The target is a DUF3759 domain-containing protein from Trebonia kvetii.

Target sequence: MLASPWCPHTGATRFLLLSRYGARAQWIKFGPMGLFSHHHARDAYDQVYGGGRPPHEVTHELLAGAAAFEAMRMYEHHRERQGIPEHHELAKELLAGFAAAEIEKHFENNRYGHLNHRDARRLAEQQAEYLWQERHGR

Starting minibinder sequence: MDELKEIIKKAFKSINPKFAKKVIKYLEKAEKKKNPKVKEAIKKLKKFRKNGPSDYEAFKEIFLIVLDIMSD

Predicted structure:
């Protein structure tokens, strides 16, 4: 009845369940914790890495989405050359770790002093795992 | 293998220390299975250590190496 349109391969997004599209302006909360789908993470990537948004206007969600998308880009380039990793859970965790490393890189330049470093990193890890699950159904 | 663990711990220390343990554990398992890419990883990362790559560059290379080993 309300199978998630984002995960046709499995039931991994059943927690989207039903339900929650209240009348308010929702942040992107249809995934757990306001996570971006692939298309929105790509837009976030373009805004942050492509220079489409001034750093002081960047939110935790935008920075995390951009970082996770870059990590996914690196993974996809590897997959095209070498094939699918045999250990899906570790690959997902490594992707999350790479997203966190991207956040660390962004904070080195002190451009994001208005953001909480730990929150951005944690969200990027979650965002990367969400993109992984969206792509691989887990 | 001890050399690779040390390189990984240093590279992950300031960036993402919680994944260092998982990566090391996986590489130990791959070494027990005699995966030849583990030796290649050690050689590649020793060259990086001599030149003193940034923590981010070392992390990125380790990430790609581990993915490569996992695709065996």

All structures and effects described here come from computation, and none has been measured in an experiment.

## Positions 22 and 70

Problem: Binder K22 forms a salt bridge with target E93, while M70 lies against target L90, A91 and L94 and shares a backbone hydrogen bond with E86. What follows from swapping K to F at position 22 and M to L at position 70?

Solution: Predicted binding is weaker, and the starting sequence remains the working design. The variant cannot be placed reliably on the target, so its contacts are unknown. Phenylalanine cannot form the salt bridge, but either swap could be responsible.

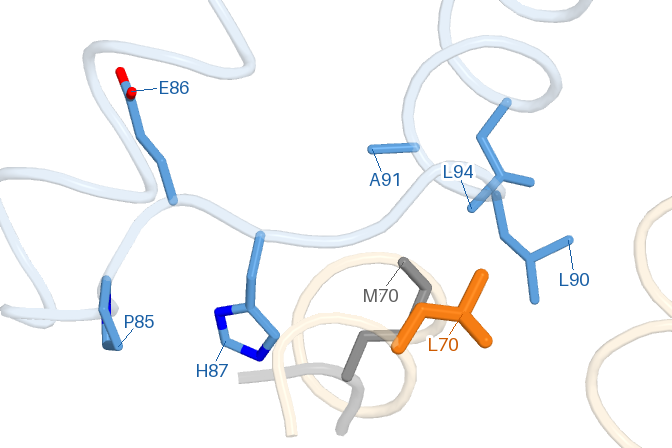
M to L at binder position 70 near target E86, L90, A91 and L94, with the old side chain gray, the new one orange and target residues blue. Each close-up shows one of several predicted models, with close polar atoms joined by dashes; the discussion ignores those that don't recur across predictions.

## Positions 14 and 22

Problem: Binder S14 grazes target E104, and K22 pairs with E93. How does a variant with S to P at position 14 and K to R at position 22 fare?

Solution: Computed binding is about the same, and neither swap is kept. P14 makes no lasting contact. R22 retains the salt bridge, suggesting that either positive side chain can serve.

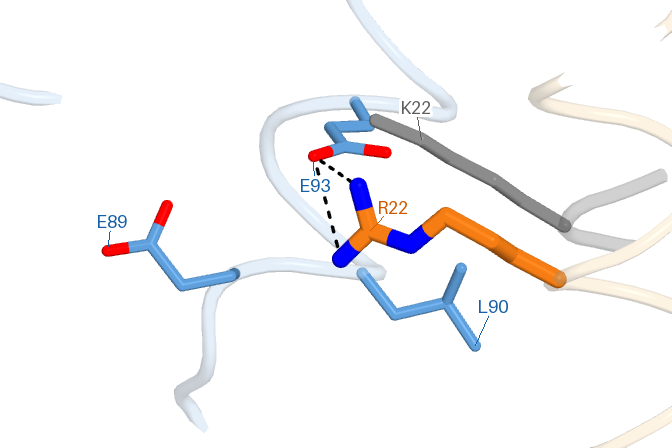
K to R at binder position 22, with target E89, L90 and E93.

## Positions 60 and 71

Problem: Binder K60 rests on target F98, and S71 on Q82. What is the effect of K to E at position 60 with S to N at position 71?

Solution: The predicted effect is negative, so the working design stands. No trustworthy bound arrangement emerges. A negative charge near target E102 could be unfavorable, though the two swaps cannot be separated.

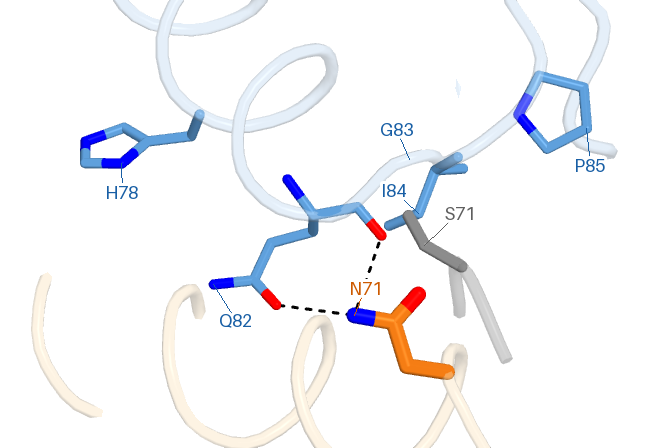
S to N at binder position 71, with target H78, Q82 and G83.

## Positions 16 and 64

Problem: Binder N16, in a loop, brushes target G97, A100 and E125, while L64 only skims M74 and H78. What happens with N to S at position 16 and L to F at position 64?

Solution: Predicted binding hardly moves, and the variant is set aside. S16 grazes E125, and the larger F64 settles against M74 and H78. Extra contact here brings no evident net benefit.

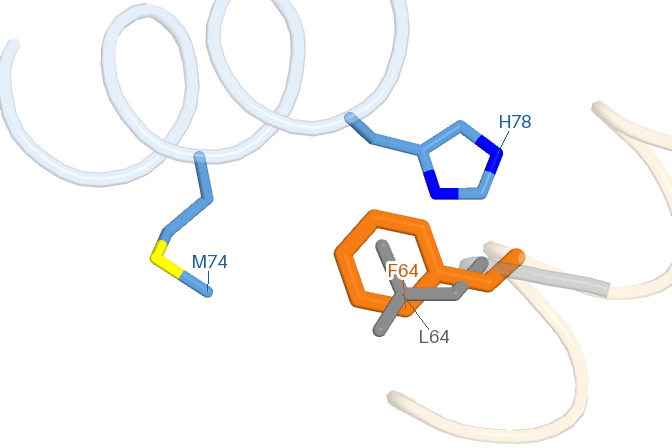
L to F at binder position 64, with target M74 and H78.

## Positions 26 and 53

Problem: Binder Y26 leans on target L90, and P53 sits in a loop without steady target contact. Do Y to F at position 26 and P to G at position 53 change anything?

Solution: The predicted effect is roughly neutral, leaving the working design as it is. F26 still meets L90, and G53 stays off the interface. The ring seems sufficient for that contact without its hydroxyl.

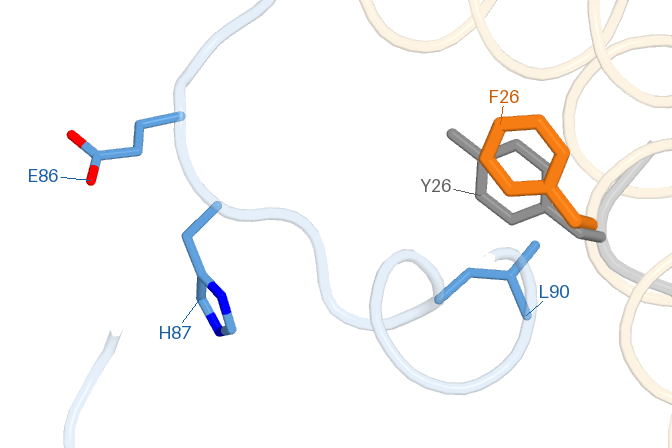
Y to F at binder position 26, with target E86, H87 and L90.

## Positions 19 and 64

Problem: Binder F19 covers target E93, A96 and G97, and L64 lightly touches M74 and H78. How does the complex respond to F to L at position 19 and L to S at position 64?

Solution: Computed binding goes up sharply, and this variant becomes the working design. L19 touches target E93 and L94, while S64 just reaches H78. Binder F12 now also meets L94, S14 gains a backbone hydrogen bond to target R121, and L67 reaches A91, although M70 leaves L94. The smaller leucine may let the helices seat better around L94, but the serine could share the credit.

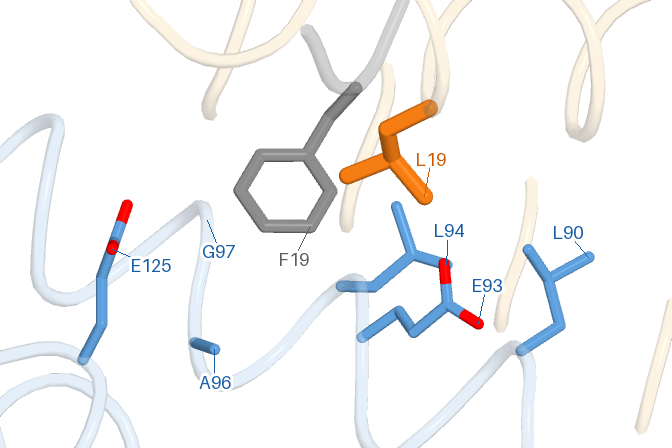
F to L at binder position 19, with target E93, L94, A96 and G97.

## Positions 15 and 60

Problem: Binder I15 fits against target G97, A100 and A101, with a backbone hydrogen bond to R121, and K60 lies on F98. What do I to L at position 15 and K to L at position 60 do?

Solution: The pair is predicted to destabilize the complex greatly and is dropped. L15 shifts toward target E104, losing G97 and R121, while L60 stays on F98. Binder F12 loses L94, and F63 loses Y75. Isoleucine's shape may suit the shallow surface at G97, though removing the lysine's charge could also matter.

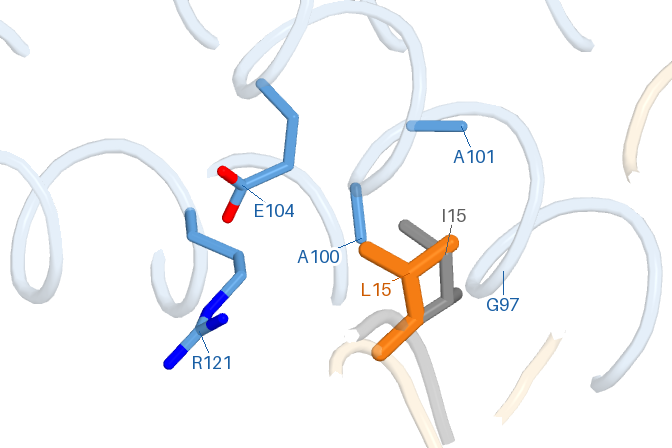
I to L at binder position 15, with target G97, A100, A101, E104 and R121.

## Positions 56 and 68

Problem: Binder Y56 contacts target A101 and K105 and hydrogen-bonds to E102, while D68 hydrogen-bonds to H78. What comes of Y to H at position 56 and D to E at position 68?

Solution: Predicted binding is stronger, and both swaps enter the working design. H56 lies against target A101, E104 and K105 and hydrogen-bonds to E108. The longer E68 reaches Q82, and binder K60 gains a salt bridge with E102. Histidine may leave E102 free for the lysine, but neither swap is tested alone.

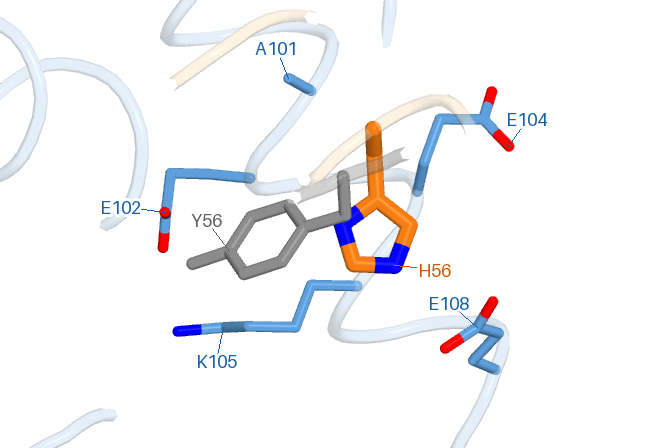
Y to H at binder position 56, with target A101, E102, E104, K105 and E108.

## Positions 16 and 42

Problem: Neither N16 nor I42 of the binder touches the target consistently. What results from N to S at position 16 and I to E at position 42?

Solution: Computed binding stays essentially level, so nothing is carried forward. S16 brushes target R121, and E42 makes no stable contact. Binder H56 trades its hydrogen bond from E108 to E102, hinting that either acidic partner will do.

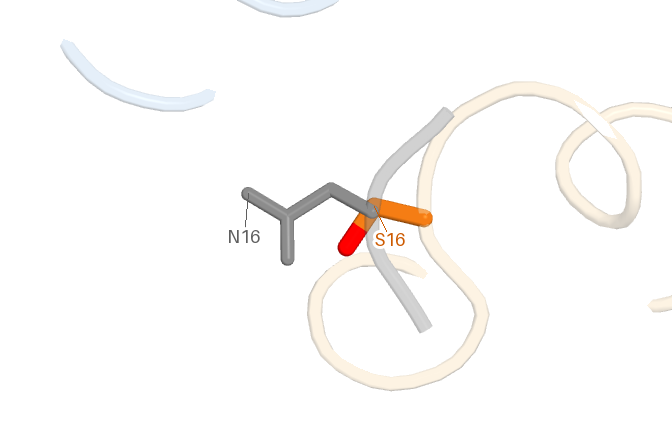
N to S at binder position 16, with no target residue near enough to draw.

## Positions 60 and 64

Problem: Binder K60 spans target F98 and A101 and pairs with E102, close to the like-charged K105. S64 now hydrogen-bonds to H78. How do K to I at position 60 and S to L at position 64 affect binding?

Solution: Computed binding goes down, and the working design is unchanged. I60 retains only F98, and L64 touches M74. Losing the salt bridge and hydrogen bond probably outweighs the nonpolar contact, though each swap's share is unknown.

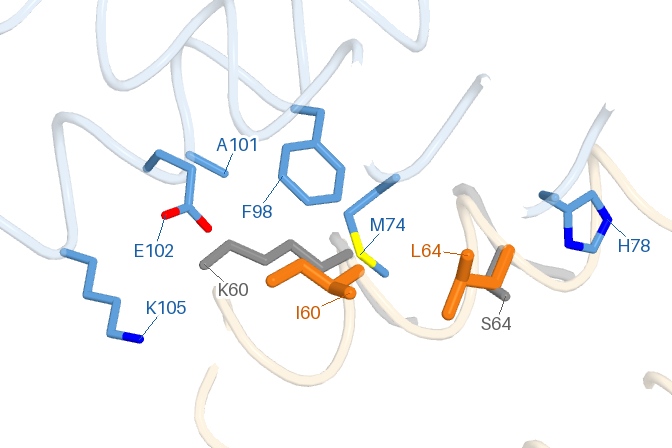
K to I at binder position 60 and S to L at position 64, with target M74, H78, F98, A101, E102 and K105.

## Position 58

Problem: Binder A58, in the fourth helix, has no regular contact with the target. What is the effect of A to L at position 58?

Solution: This swap is predicted to stabilize the complex and joins the working design. L58 also stays clear of the target, so the contacts do not explain the gain. It might improve packing within the binder.

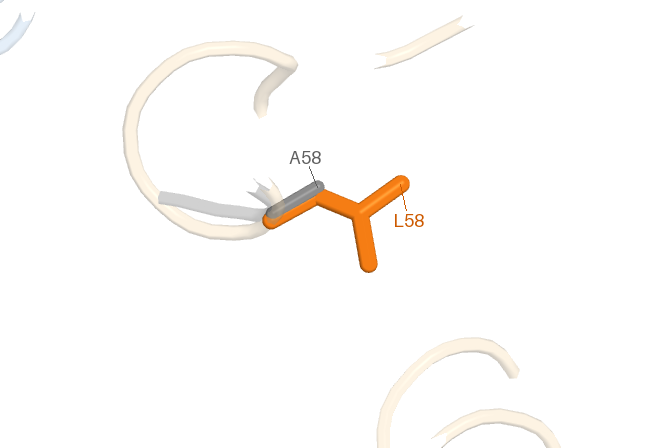
A to L at binder position 58, with no target residue within drawing range.

## Position 68

Problem: Binder E68 sits against target Q82. What happens with E to L at position 68?

Solution: The predicted effect is strongly negative, and E68 stays. L68 still touches Q82, but binder Y26 loses its packing against target E86, and H56 moves from E104 and E108 to E102. Leucine is probably a poor match for the polar surroundings of Q82 and H78, where both aspartate and glutamate are accommodated.

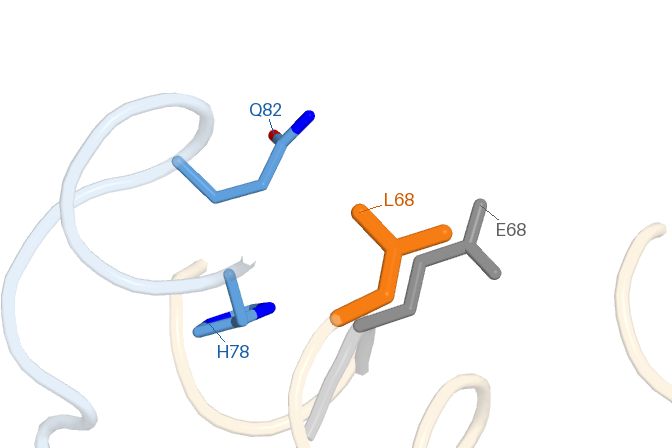
E to L at binder position 68, with target H78 and Q82.

## Positions 15 and 63

Problem: Binder I15 contacts target G97 and A101, and F63 nestles among Y75, L94 and F98. How does a variant with I to V at position 15 and F to E at position 63 perform?

Solution: Predicted binding is much weaker, and both swaps are discarded. V15 moves to target A100 and E104, E63 keeps only F98, and binder F12 loses L94. Placing a charge in a hydrophobic patch is a likely cost, and the shorter valine may add to it.

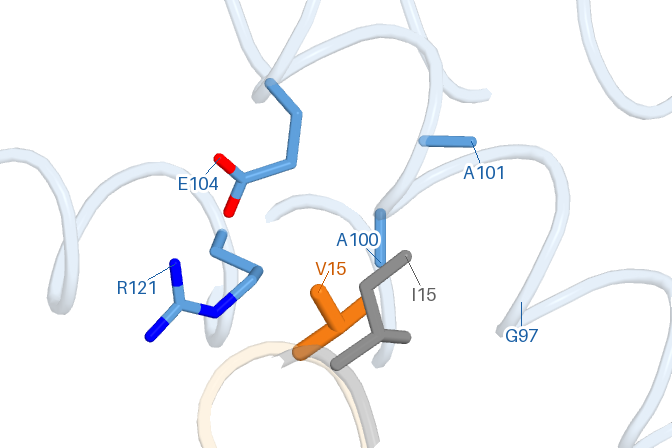
I to V at binder position 15, with target G97, A100, A101, E104 and R121.

## Positions 22 and 59

Problem: Binder K22 pairs with target E93, and F59 lies over G97, F98 and A101. What follows from K to I at position 22 and F to H at position 59?

Solution: Computed binding goes down steeply, so the working design holds. I22 touches L90 instead of E93, and H59 keeps only A101. The variant gives up both a salt bridge and nonpolar packing, and either loss could explain the result.

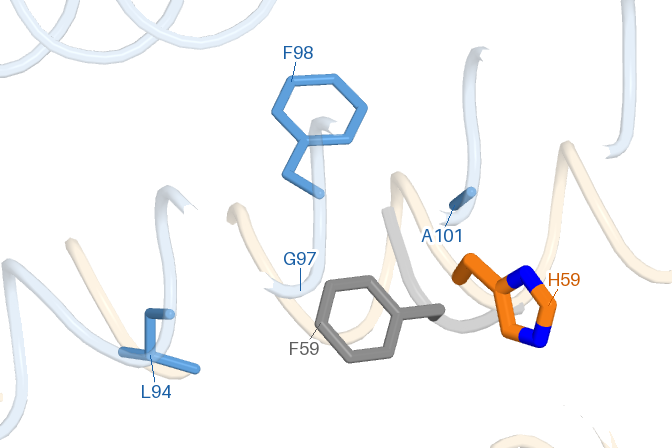
F to H at binder position 59, with target L94, G97, F98 and A101.

## Position 22

Problem: Binder K22 lies along target E93 and forms a salt bridge with it. What does K to Y at position 22 do alone?

Solution: It is predicted to destabilize the complex severely and is not kept. Y22 touches E93 without the charge pairing. Binder F12 loses target L94, I15 loses G97, and Y26 loses its hydrogen bond to E86. Together with the tolerated arginine, this suggests that the position needs a positive charge.

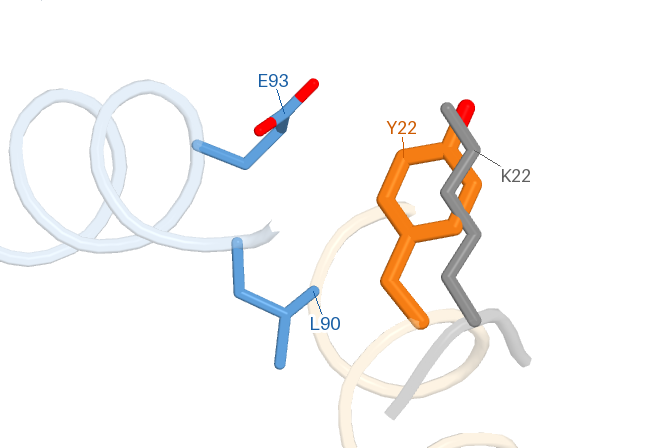
K to Y at binder position 22, with target L90 and E93.

## Position 12

Problem: Binder F12 rests against target L94. What is the effect of F to Y at position 12?

Solution: Predicted binding is far weaker, and F12 remains. Y12 still reaches L94, while binder H56 switches to target E102 and K60 loses A101. These shifts do not clearly explain so large a drop. The added hydroxyl may be hard to accommodate in a nonpolar space.

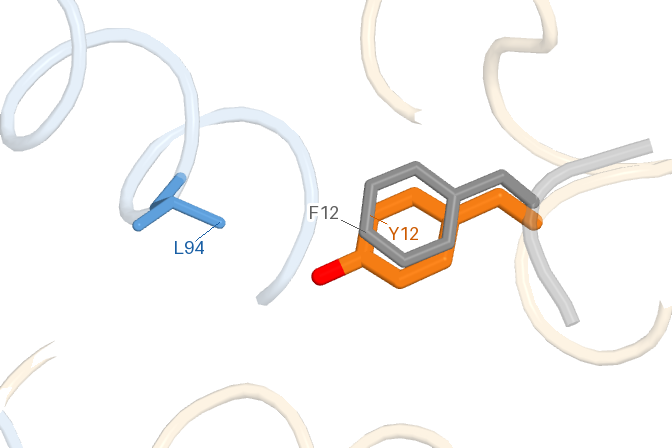
F to Y at binder position 12, with target L94.

## What the target wants

The best design carries F to L at position 19, Y to H at 56, A to L at 58, L to S at 64 and D to E at 68. Its predicted binding is much stronger than the starting design's, and its interface is modelled with confidence.

Final sequence: MDELKEIIKKAFKSINPKLAKKVIKYLEKAEKKKNPKVKEAIKKLKKFRKNGPSDHELFKEIFSIVLEIMSD

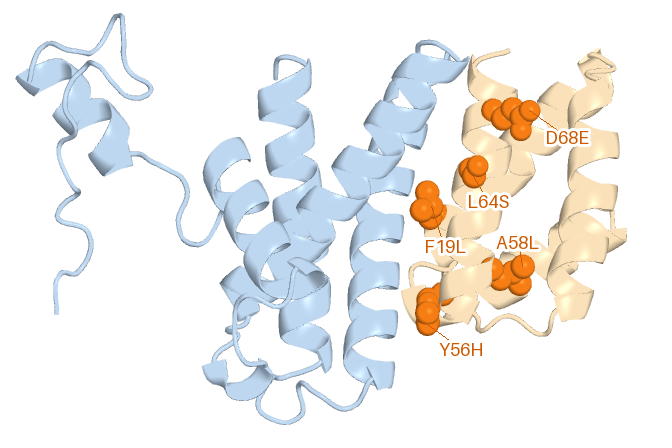
The whole final complex, with the target pale blue, the binder pale orange and side chains that differ from the start as orange spheres.

The predictions favor a hydrophobic center. Binder F12, L19, F63 and V66 gather around target L94, while I15 and F59 cover G97 and A101, and F59 and F63 meet F98. Binder L67 and M70 extend the contact to target Y75, L90 and A91. Away from the interface, leucine is preferred to alanine at binder position 58.

Around this center, the predictions favor polar partners: a positive side chain at binder position 22 for target E93, lysine at 60 for E102, histidine at 56 near E108, serine at 64 for H78 and glutamate at 68 beside Q82.

The clearest things to avoid are tyrosine at binder positions 12 and 22 and leucine at 68, each of which greatly weakens predicted binding alone. With less certainty, because the swaps come in pairs, the predictions also argue against replacing I15, removing the positive charge at 60, or putting polar side chains at 59 and 63.